Client: The target is a helix-hairpin-helix DNA-binding motif class 1 domain-containing protein from Oceanospirillales.

Target sequence: MKIWNTFVKAALLSIMLSAGSAFSADTPQTAVNINNASIEQLEKMNGIGASKAQAIIEYRLQHGNFAKVDDIVKVKGIGPTFLEKNRAWLSVE

Starting binder: LDEVAIIAKYPPKEQIRLLREALEEIFDENPDKNKDMLSLIKFNIKRLKKFEDEIKKGDANDDDIKEVISDAFDVLIFVIPILN

Structure prediction before any mutation:
């Protein structure tokens, strides 16, 4: 019983180490806030070009802030495949 | 007259110039508007200027021209009702 709990804690610790803070890496590892990101920041995301970035800004202007990340599929040209691929990189805060 | 309908009658190369000029006028006349709206307008002005330059060189891709025109019309149609 206690040995099994030790393996679970070790596995969780390994996962936390892999998710640790980036040091001086130039690669952004924080989520992109879709409610305040600029159109240029949105365009640099994987799978977002100028048209999708524009559509996100238009959605914000027309409907206000996204209440949750999943609402990004309401944007023209953005579907569930994009959301599933990029969920870890998106935030509303 | 509807400015969007007028511009749409022109050849694509001239549509790019006319869309840029229309968006520049709107941007210059509305400096106090919502930041996202102004950034959207300015973003499209930059793309249109780039494509005007590429058209002069003969390097413009027809599919990219269509995309830029479509995006610029979307912005123009979106902002005109709000700004008046």
């Amino acid at each position: 019983m206690k040995i099994w709990n030790t393996f679970v804690k070790a596995a969780l610790l390994s996962i936390m180490l892999s998710a640790g803070s980036a040091f001086s890496a130039d690669t952004p590892q924080t989520a992109v806030n879709i409610n305040n990101a600029s159109i240029e920041q949105l365009e640099k995301m994987n799978g977002i070009g100028a048209s999708k970035a524009q559509a996100i800004i238009e959605y914000r202007l027309q409907h206000g802030n996204f209440a949750k990340v999943d609402d990004i599929v309401k944007v023209k040209g953005i579907g569930p495949t994009f959301l599933e691929k990029n969920r870890a990189w998106l935030s509303v805060e | 007259l509807d400015e969007v309908a007028i511009i749409a009658k022109y050849p694509p190369k001239e549509q790019i110039r006319l869309l840029r000029e229309a968006l520049e006028e709107i941007f210059d006349e509305n400096p106090d508007k919502n930041k996202d709206m102004l950034s959207l307008i300015k973003f499209n002005i930059k793309r249109l200027k780039k494509f005007e330059d590429e058209i002069k060189k003969g390097d413009a891709n027809d599919d990219d021209i269509k995309e830029v025109i479509s995006d610029a019309f979307d912005v123009l149609i979106f902002v005109i009702p709000i700004l008046n």

Consultant: Every structure and binding effect discussed here is a computational prediction, not a measurement.

Client: The first design edits the binder with D to H at position 36, L to M at 40 and D to E at 71. It is predicted to bind about as well as the starting baseline: true or false?

Consultant: False; predicted binding is far worse, with no reliable pose. In the baseline, binder D36 forms a salt bridge with target R60 and touches I57 and L61. Binder L40 rests against target Q54 and I57, while binder D71 hydrogen-bonds to target S51 and Q54. Histidine gives up the negative charge, and the other edits alter reach and shape. Any of them could be responsible.

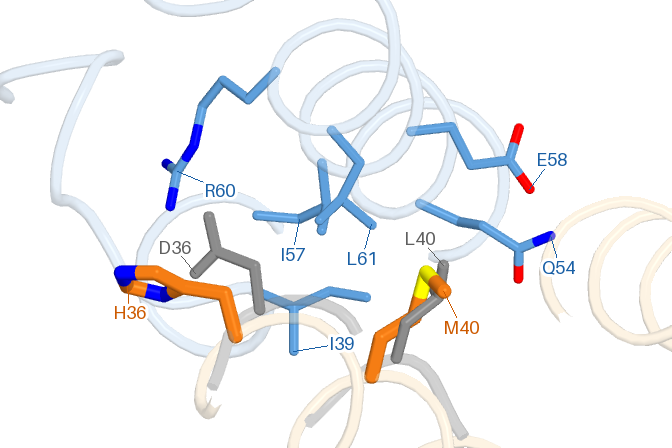
D to H at 36 and L to M at 40 on the earlier pose, near target Q54, I57, R60 and L61, with old side chains gray, new ones orange and target residues blue. Here and below, any dashes link polar atoms that lie close in one sampled model; the discussion ignores those that don't recur across predictions.

Client: Quick check on F to V at position 78 with I to M at 82: gain, loss or wash?

Consultant: A predicted gain, and this becomes the baseline. Both sit in binder helix 4. F78 touches target L61 and Q62, whereas the smaller valine keeps only Q62. M82 reaches both, where isoleucine has no lasting contact. Perhaps the flexible methionine covers this patch better beside a smaller neighbour, but the credit belongs to the pair.

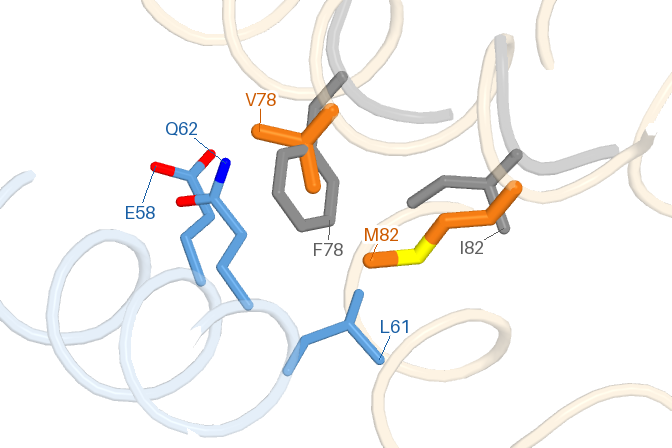
F to V at 78 and I to M at 82, with target E58, L61 and Q62.

Client: How would you characterise N to T at position 34 with K to R at 35?

Consultant: Very unfavourable: predicted binding drops sharply and the pose moves. Binder loop residue N34 touches target L61, which threonine does not. R35, unlike the lysine, comes close to target R60. Repulsion between those positive charges may contribute, as may a changed loop shape.

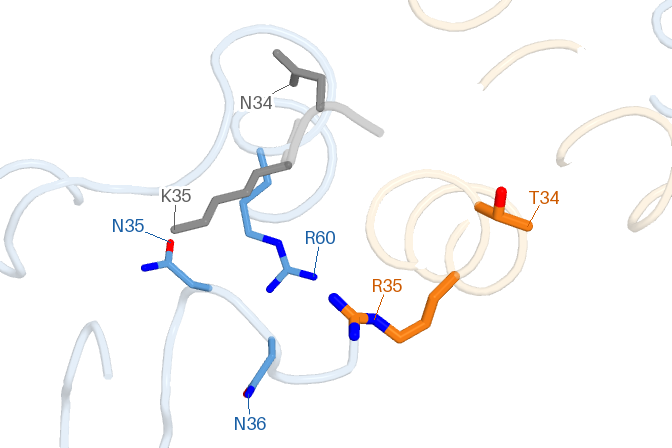
N to T at 34 and K to R at 35, with target N35, N36 and R60.

Client: Is weaker binding predicted for I to V at position 16, K to R at 49 and V to A at 75?

Consultant: No, comparable binding is predicted, so the baseline stays. Only position 75, in helix 4, meets the target. Valine leans on target Q54, while alanine makes a backbone hydrogen bond with target E58. Binder D36 and V78 gain contact with target L61 as binder N34 loses it, and such trades may cancel.

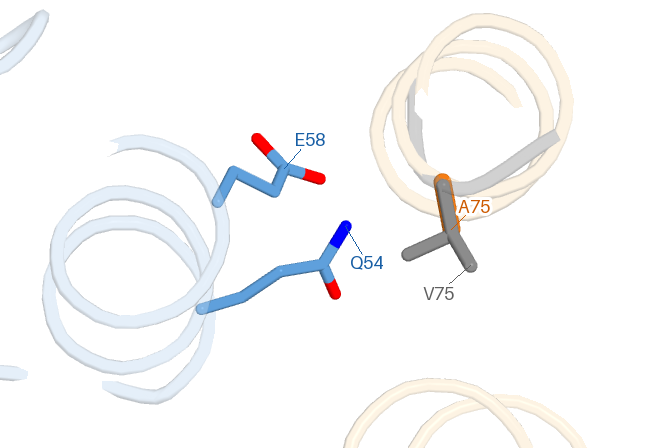
V to A at 75, with target Q54 and E58.

Client: Is predicted binding diminished by D to Y at position 36, L to Q at 40 and E to S at 67?

Consultant: Yes, greatly in the prediction, and no dependable pose emerges. Tyrosine cannot replace the salt bridge to target R60. Glutamine puts a polar group where leucine lies against target Q54, I57 and E58, and serine may be too short for the hydrogen bond to target S51. Editing 36 and 40 together again looks costly, though neither is isolated.

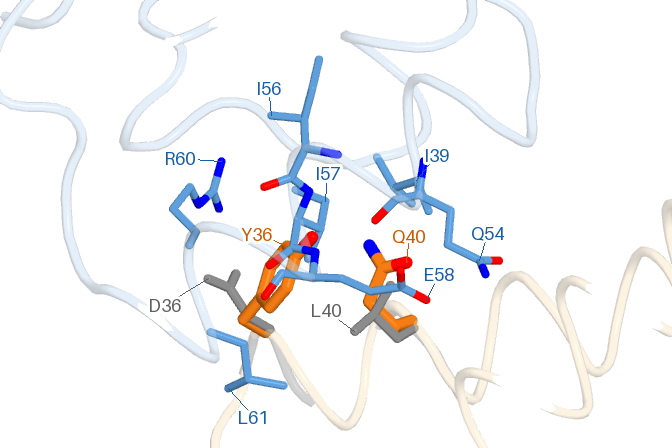
D to Y at 36 and L to Q at 40 on the earlier pose, near target Q54, I57, E58 and R60.

Client: K to R at position 49, K to A at 66 and M to I at 82 leave predicted binding about equal. True or false?

Consultant: True, as modelled, so nothing carries forward. Positions 49 and 66 make no lasting target contact. I82 keeps target L61 but loses Q62, while binder V78 picks up target E58. With valine at 78, either hydrophobic residue seems to serve at 82.

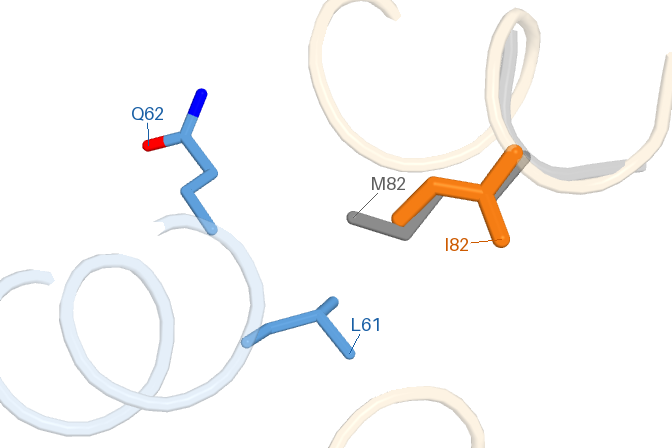
M to I at 82, with target L61 and Q62.

Client: Gain, loss or wash for M to K at position 37, E to L at 67 and V to A at 78?

Consultant: A predicted loss. K37 still touches target L61, but brings a charge to a hydrophobic residue. L67 cannot hydrogen-bond to target S51, A78 no longer reaches target Q62, and binder M82 loses both L61 and Q62. Poorer coverage of that patch is a plausible cause.

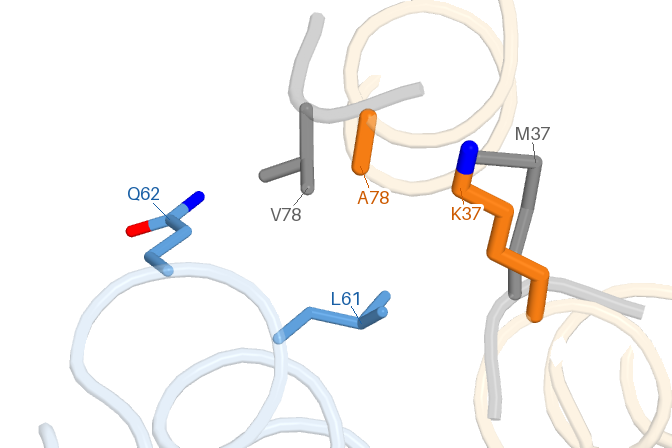
M to K at 37 and V to A at 78, with target L61 and Q62.

Client: Characterise S to E at position 39, E to M at 67 and V to T at 78.

Consultant: Neutral: predicted binding is essentially unaltered, and the baseline stands. Binder S39 only grazes the target, whereas E39 touches target S38 and I39 and hydrogen-bonds to the I39 backbone. M67 gives up the hydrogen bond to target S51, so that bond is either dispensable or compensated here. T78, similar in shape to valine, still meets target Q62.

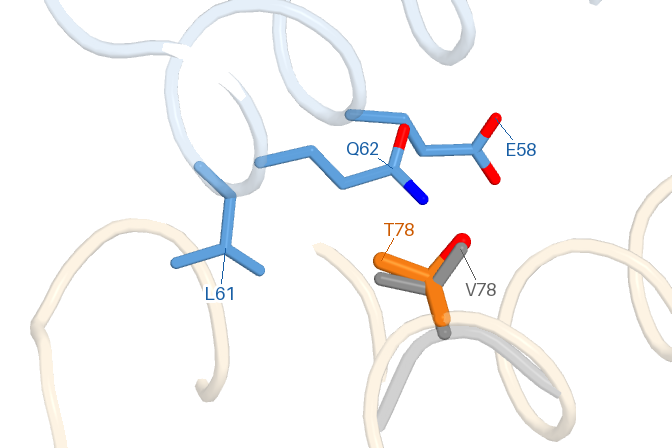
V to T at 78, with target E58, L61 and Q62.

Client: Is weaker binding expected from L to S at position 1, I to M at 65 and V to A at 75?

Consultant: No, far better binding is expected, and this is the new baseline. Positions 1 and 65 have no lasting target contact. A75 only brushes target Q54 and E58, where valine presses on Q54. Binder D36 and V78 gain target L61, and V78 also gains E58, while binder N34, L40 and M82 each give up a contact. Alanine may let helix 4 settle differently, but the earlier A75 design shows the same shifts without a gain, so contacts alone do not explain this.

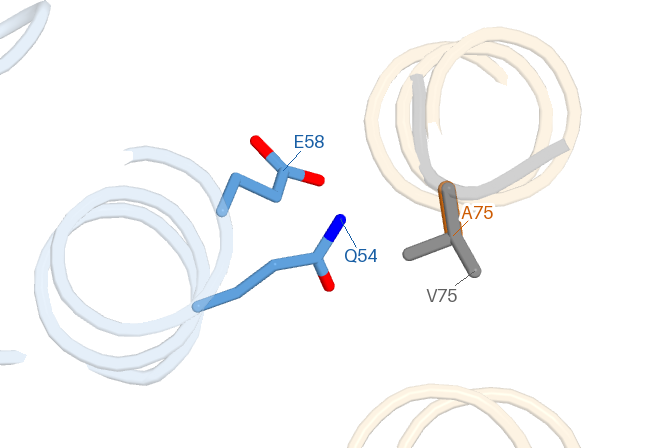
V to A at 75, with target Q54 and E58.

Client: Is modelled binding diminished by K to S at position 9, N to D at 61 and D to S at 74?

Consultant: No, predicted binding holds level, and the baseline remains. Binder positions 9 and 61 make no lasting target contact. Binder D74 forms a salt bridge with target K76 but sits near the negative E58. Serine trades both for a hydrogen bond to E58, plausibly an even exchange.

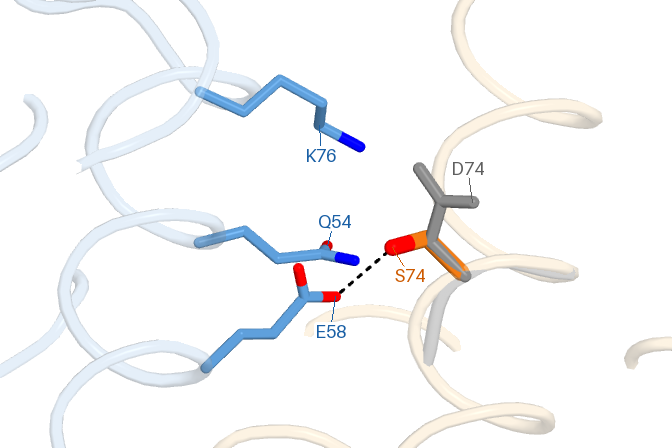
D to S at 74, with target Q54, E58 and K76.

Client: E to L at position 3, E to W at 21 and F to Y at 27 leave computed binding about equal. True or false?

Consultant: True, by prediction. These positions in binder helices 1 and 2 have no stable target contact before or after, so the added hydrophobic surface apparently goes unused.

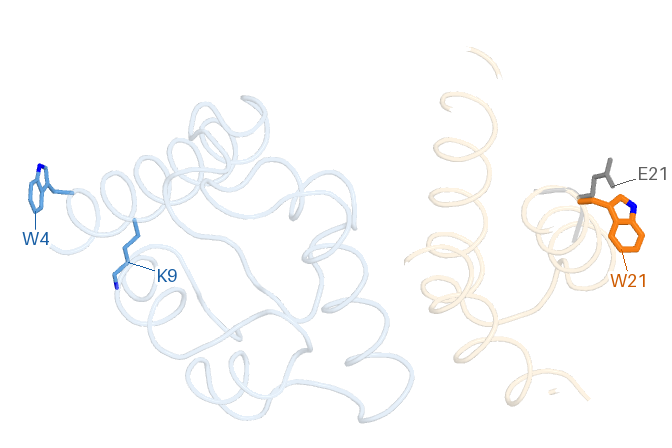
E to W at 21, with target W4 and K9.

Client: Gain, loss or wash for L to A at position 19 with D to S at 74?

Consultant: A predicted wash. Position 19, in helix 2, does not engage the target. S74 again hydrogen-bonds to target E58, dropping both the repulsion there and the salt bridge to target K76.

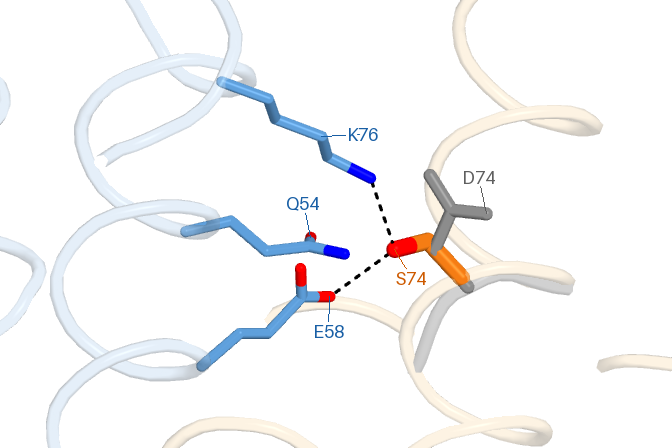
D to S at 74, with target Q54, E58 and K76.

Client: Characterise Y to M at position 10 with E to R at 24.

Consultant: Strongly unfavourable: predicted binding falls a long way and the pose shifts. Neither the loop position 10 nor the helix 2 position 24 holds a target contact, so the contacts offer no explanation. Losing an aromatic ring or reversing a charge might disturb the binder's own fold.

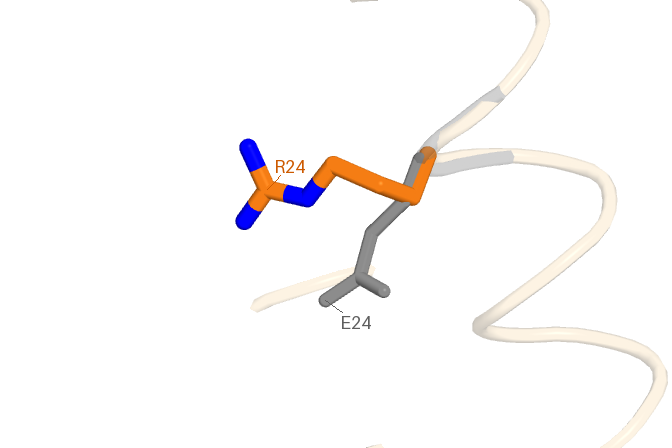
E to R at 24, with no target residue close enough to draw.

Client: Is weaker binding predicted for D to N at position 32 with K to R at 35?

Consultant: No, similar binding is predicted. Neither position engages the target, and this time R35 shows no close approach to target R60. Arginine here is therefore not always harmful, which casts suspicion on T34 or the combination in the earlier design, although the baseline has changed since.

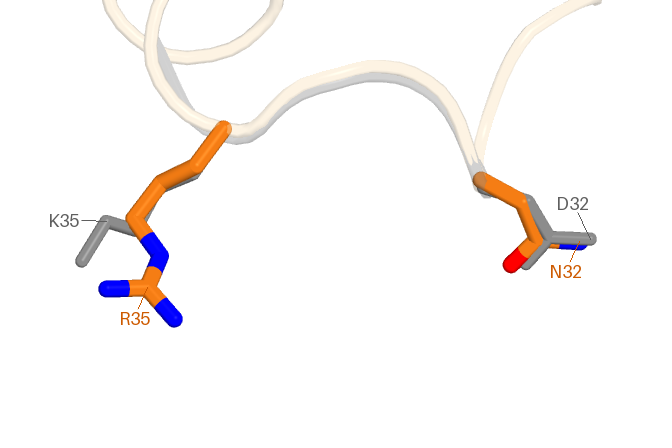
D to N at 32 and K to R at 35, with no target residue close enough to draw.

Client: Is computed binding diminished by I to F at position 6 with D to S at 74?

Consultant: No, it is predicted to stay about the same. Position 6, in helix 1, has no lasting target contact. S74 now hydrogen-bonds to both target E58 and K76, yet shows no advantage over aspartate.

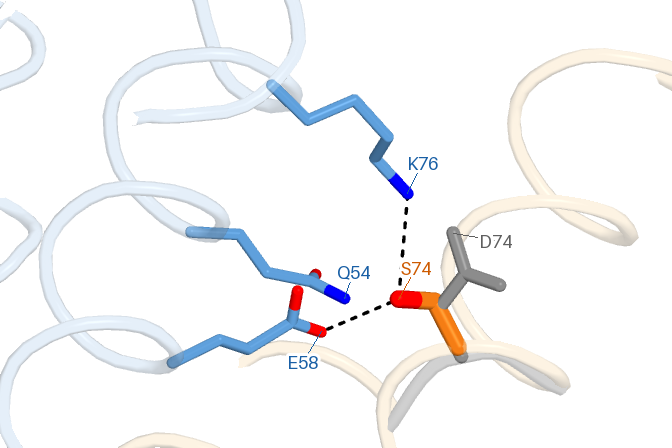
D to S at 74, with target Q54, E58 and K76.

Client: R to M at position 20, E to L at 25 and I to R at 45 leave modelled binding about equal. True or false?

Consultant: False; predicted binding is worse. None of these residues, old or new, keeps a target contact, so the interface does not account for it. Swapping charged and hydrophobic side chains may unsettle binder helices 2 and 3.

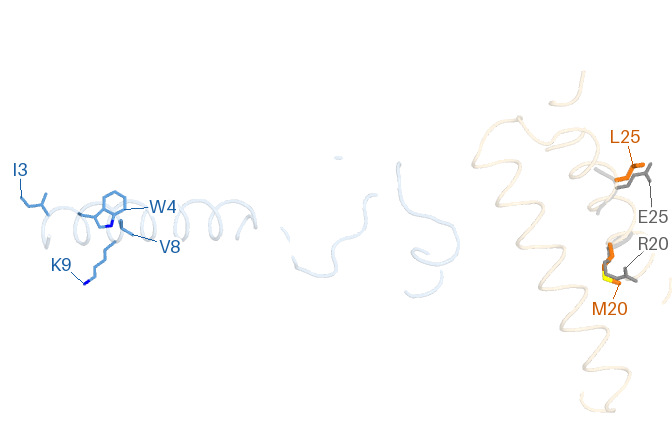
R to M at 20 and E to L at 25, with target I3, W4, V8 and K9.

Client: Gain, loss or wash for I to K at position 6 with V to F at 78?

Consultant: A predicted loss. Phenylalanine touches target E58, L61 and Q62 just as valine does, but the pose moves: binder L40 loses target E58 and binder N34 regains target L61. The ring may be too bulky, consistent with the earlier gain when it is removed. K6 makes no lasting target contact but could share the blame.

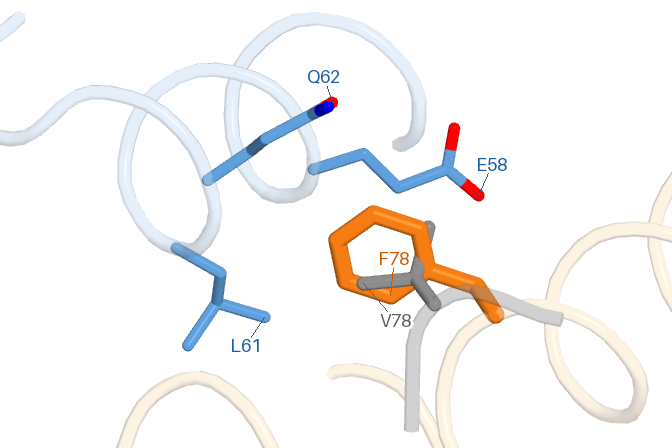
V to F at 78, with target E58, L61 and Q62.

Client: Characterise L to P at position 18, M to L at 37 and I to S at 45.

Consultant: Neutral, as computed. L37 preserves methionine's hydrophobic contact with target L61, and binder D74 no longer crowds target E58. Positions 18 and 45 do not engage the target. Proline usually strains a helix, so I would still be wary of it.

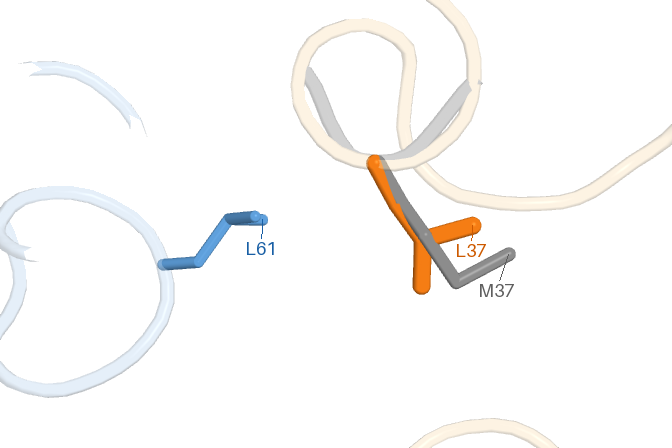
M to L at 37, with target L61.

Client: Is weaker binding expected from K to R at position 35 with D to S at 74?

Consultant: No, comparable binding is expected, and the baseline is kept. R35 makes no lasting target contact, and S74 once more exchanges aspartate's mixed charge interactions for a hydrogen bond to target E58.

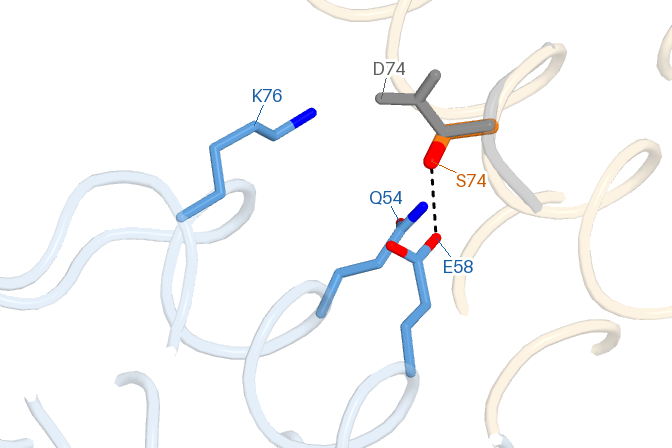
K to R at 35 and D to S at 74, the latter with target Q54, E58 and K76.

Client: Which design comes out best overall?

Consultant: The one carrying L to S at position 1, I to M at 65, V to A at 75, F to V at 78 and I to M at 82. It is predicted to bind far better than the start, with a confidently modelled interface.

Final sequence: SDEVAIIAKYPPKEQIRLLREALEEIFDENPDKNKDMLSLIKFNIKRLKKFEDEIKKGDANDDDMKEVISDAFDALIVVIPMLN

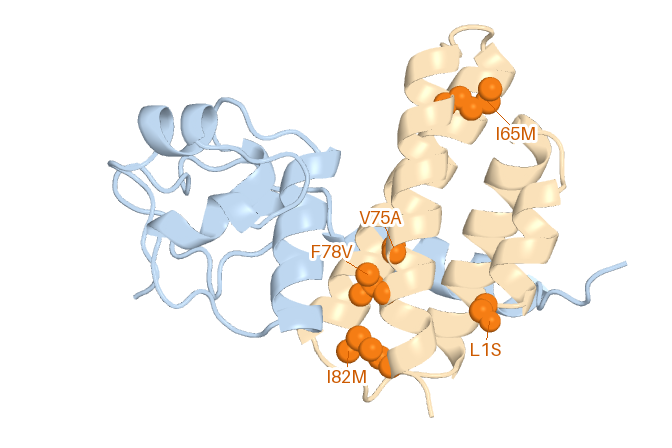
The final complex, with the target pale blue, the binder pale orange and side chains that differ from the start as orange spheres.

Client: What does this target want from a binder?

Consultant: The predictions favor binder helices 3 and 4 lying against a largely helical target surface. In helix 3, keep acidic D36 opposite target R60, leucine at 40 against target I39, Q54 and E58, and methionine or leucine at 37 against target L61. Binder F43 covers target I39, E43 and A50, N44 hydrogen-bonds to target Q54, and R47 rests on target A50, though these three are never varied.

In helix 4, keep D71 for its hydrogen bonds to target S51 and Q54. The bond from binder E67 to S51 looks more negotiable, and aspartate or serine suits 74, near target E58 and K76. The best design has a small alanine at 75, a compact valine at 78 and a hydrophobic residue at 82, the last two covering target L61.

The predictions argue against changing 36 and 40 together, against phenylalanine or alanine at 78, and against a charge at 37, although each of these comes with other edits. Be cautious too with binder N34, Y10 and E24, and with charge changes away from the interface, since predicted binding can fall even when no contact residue is edited.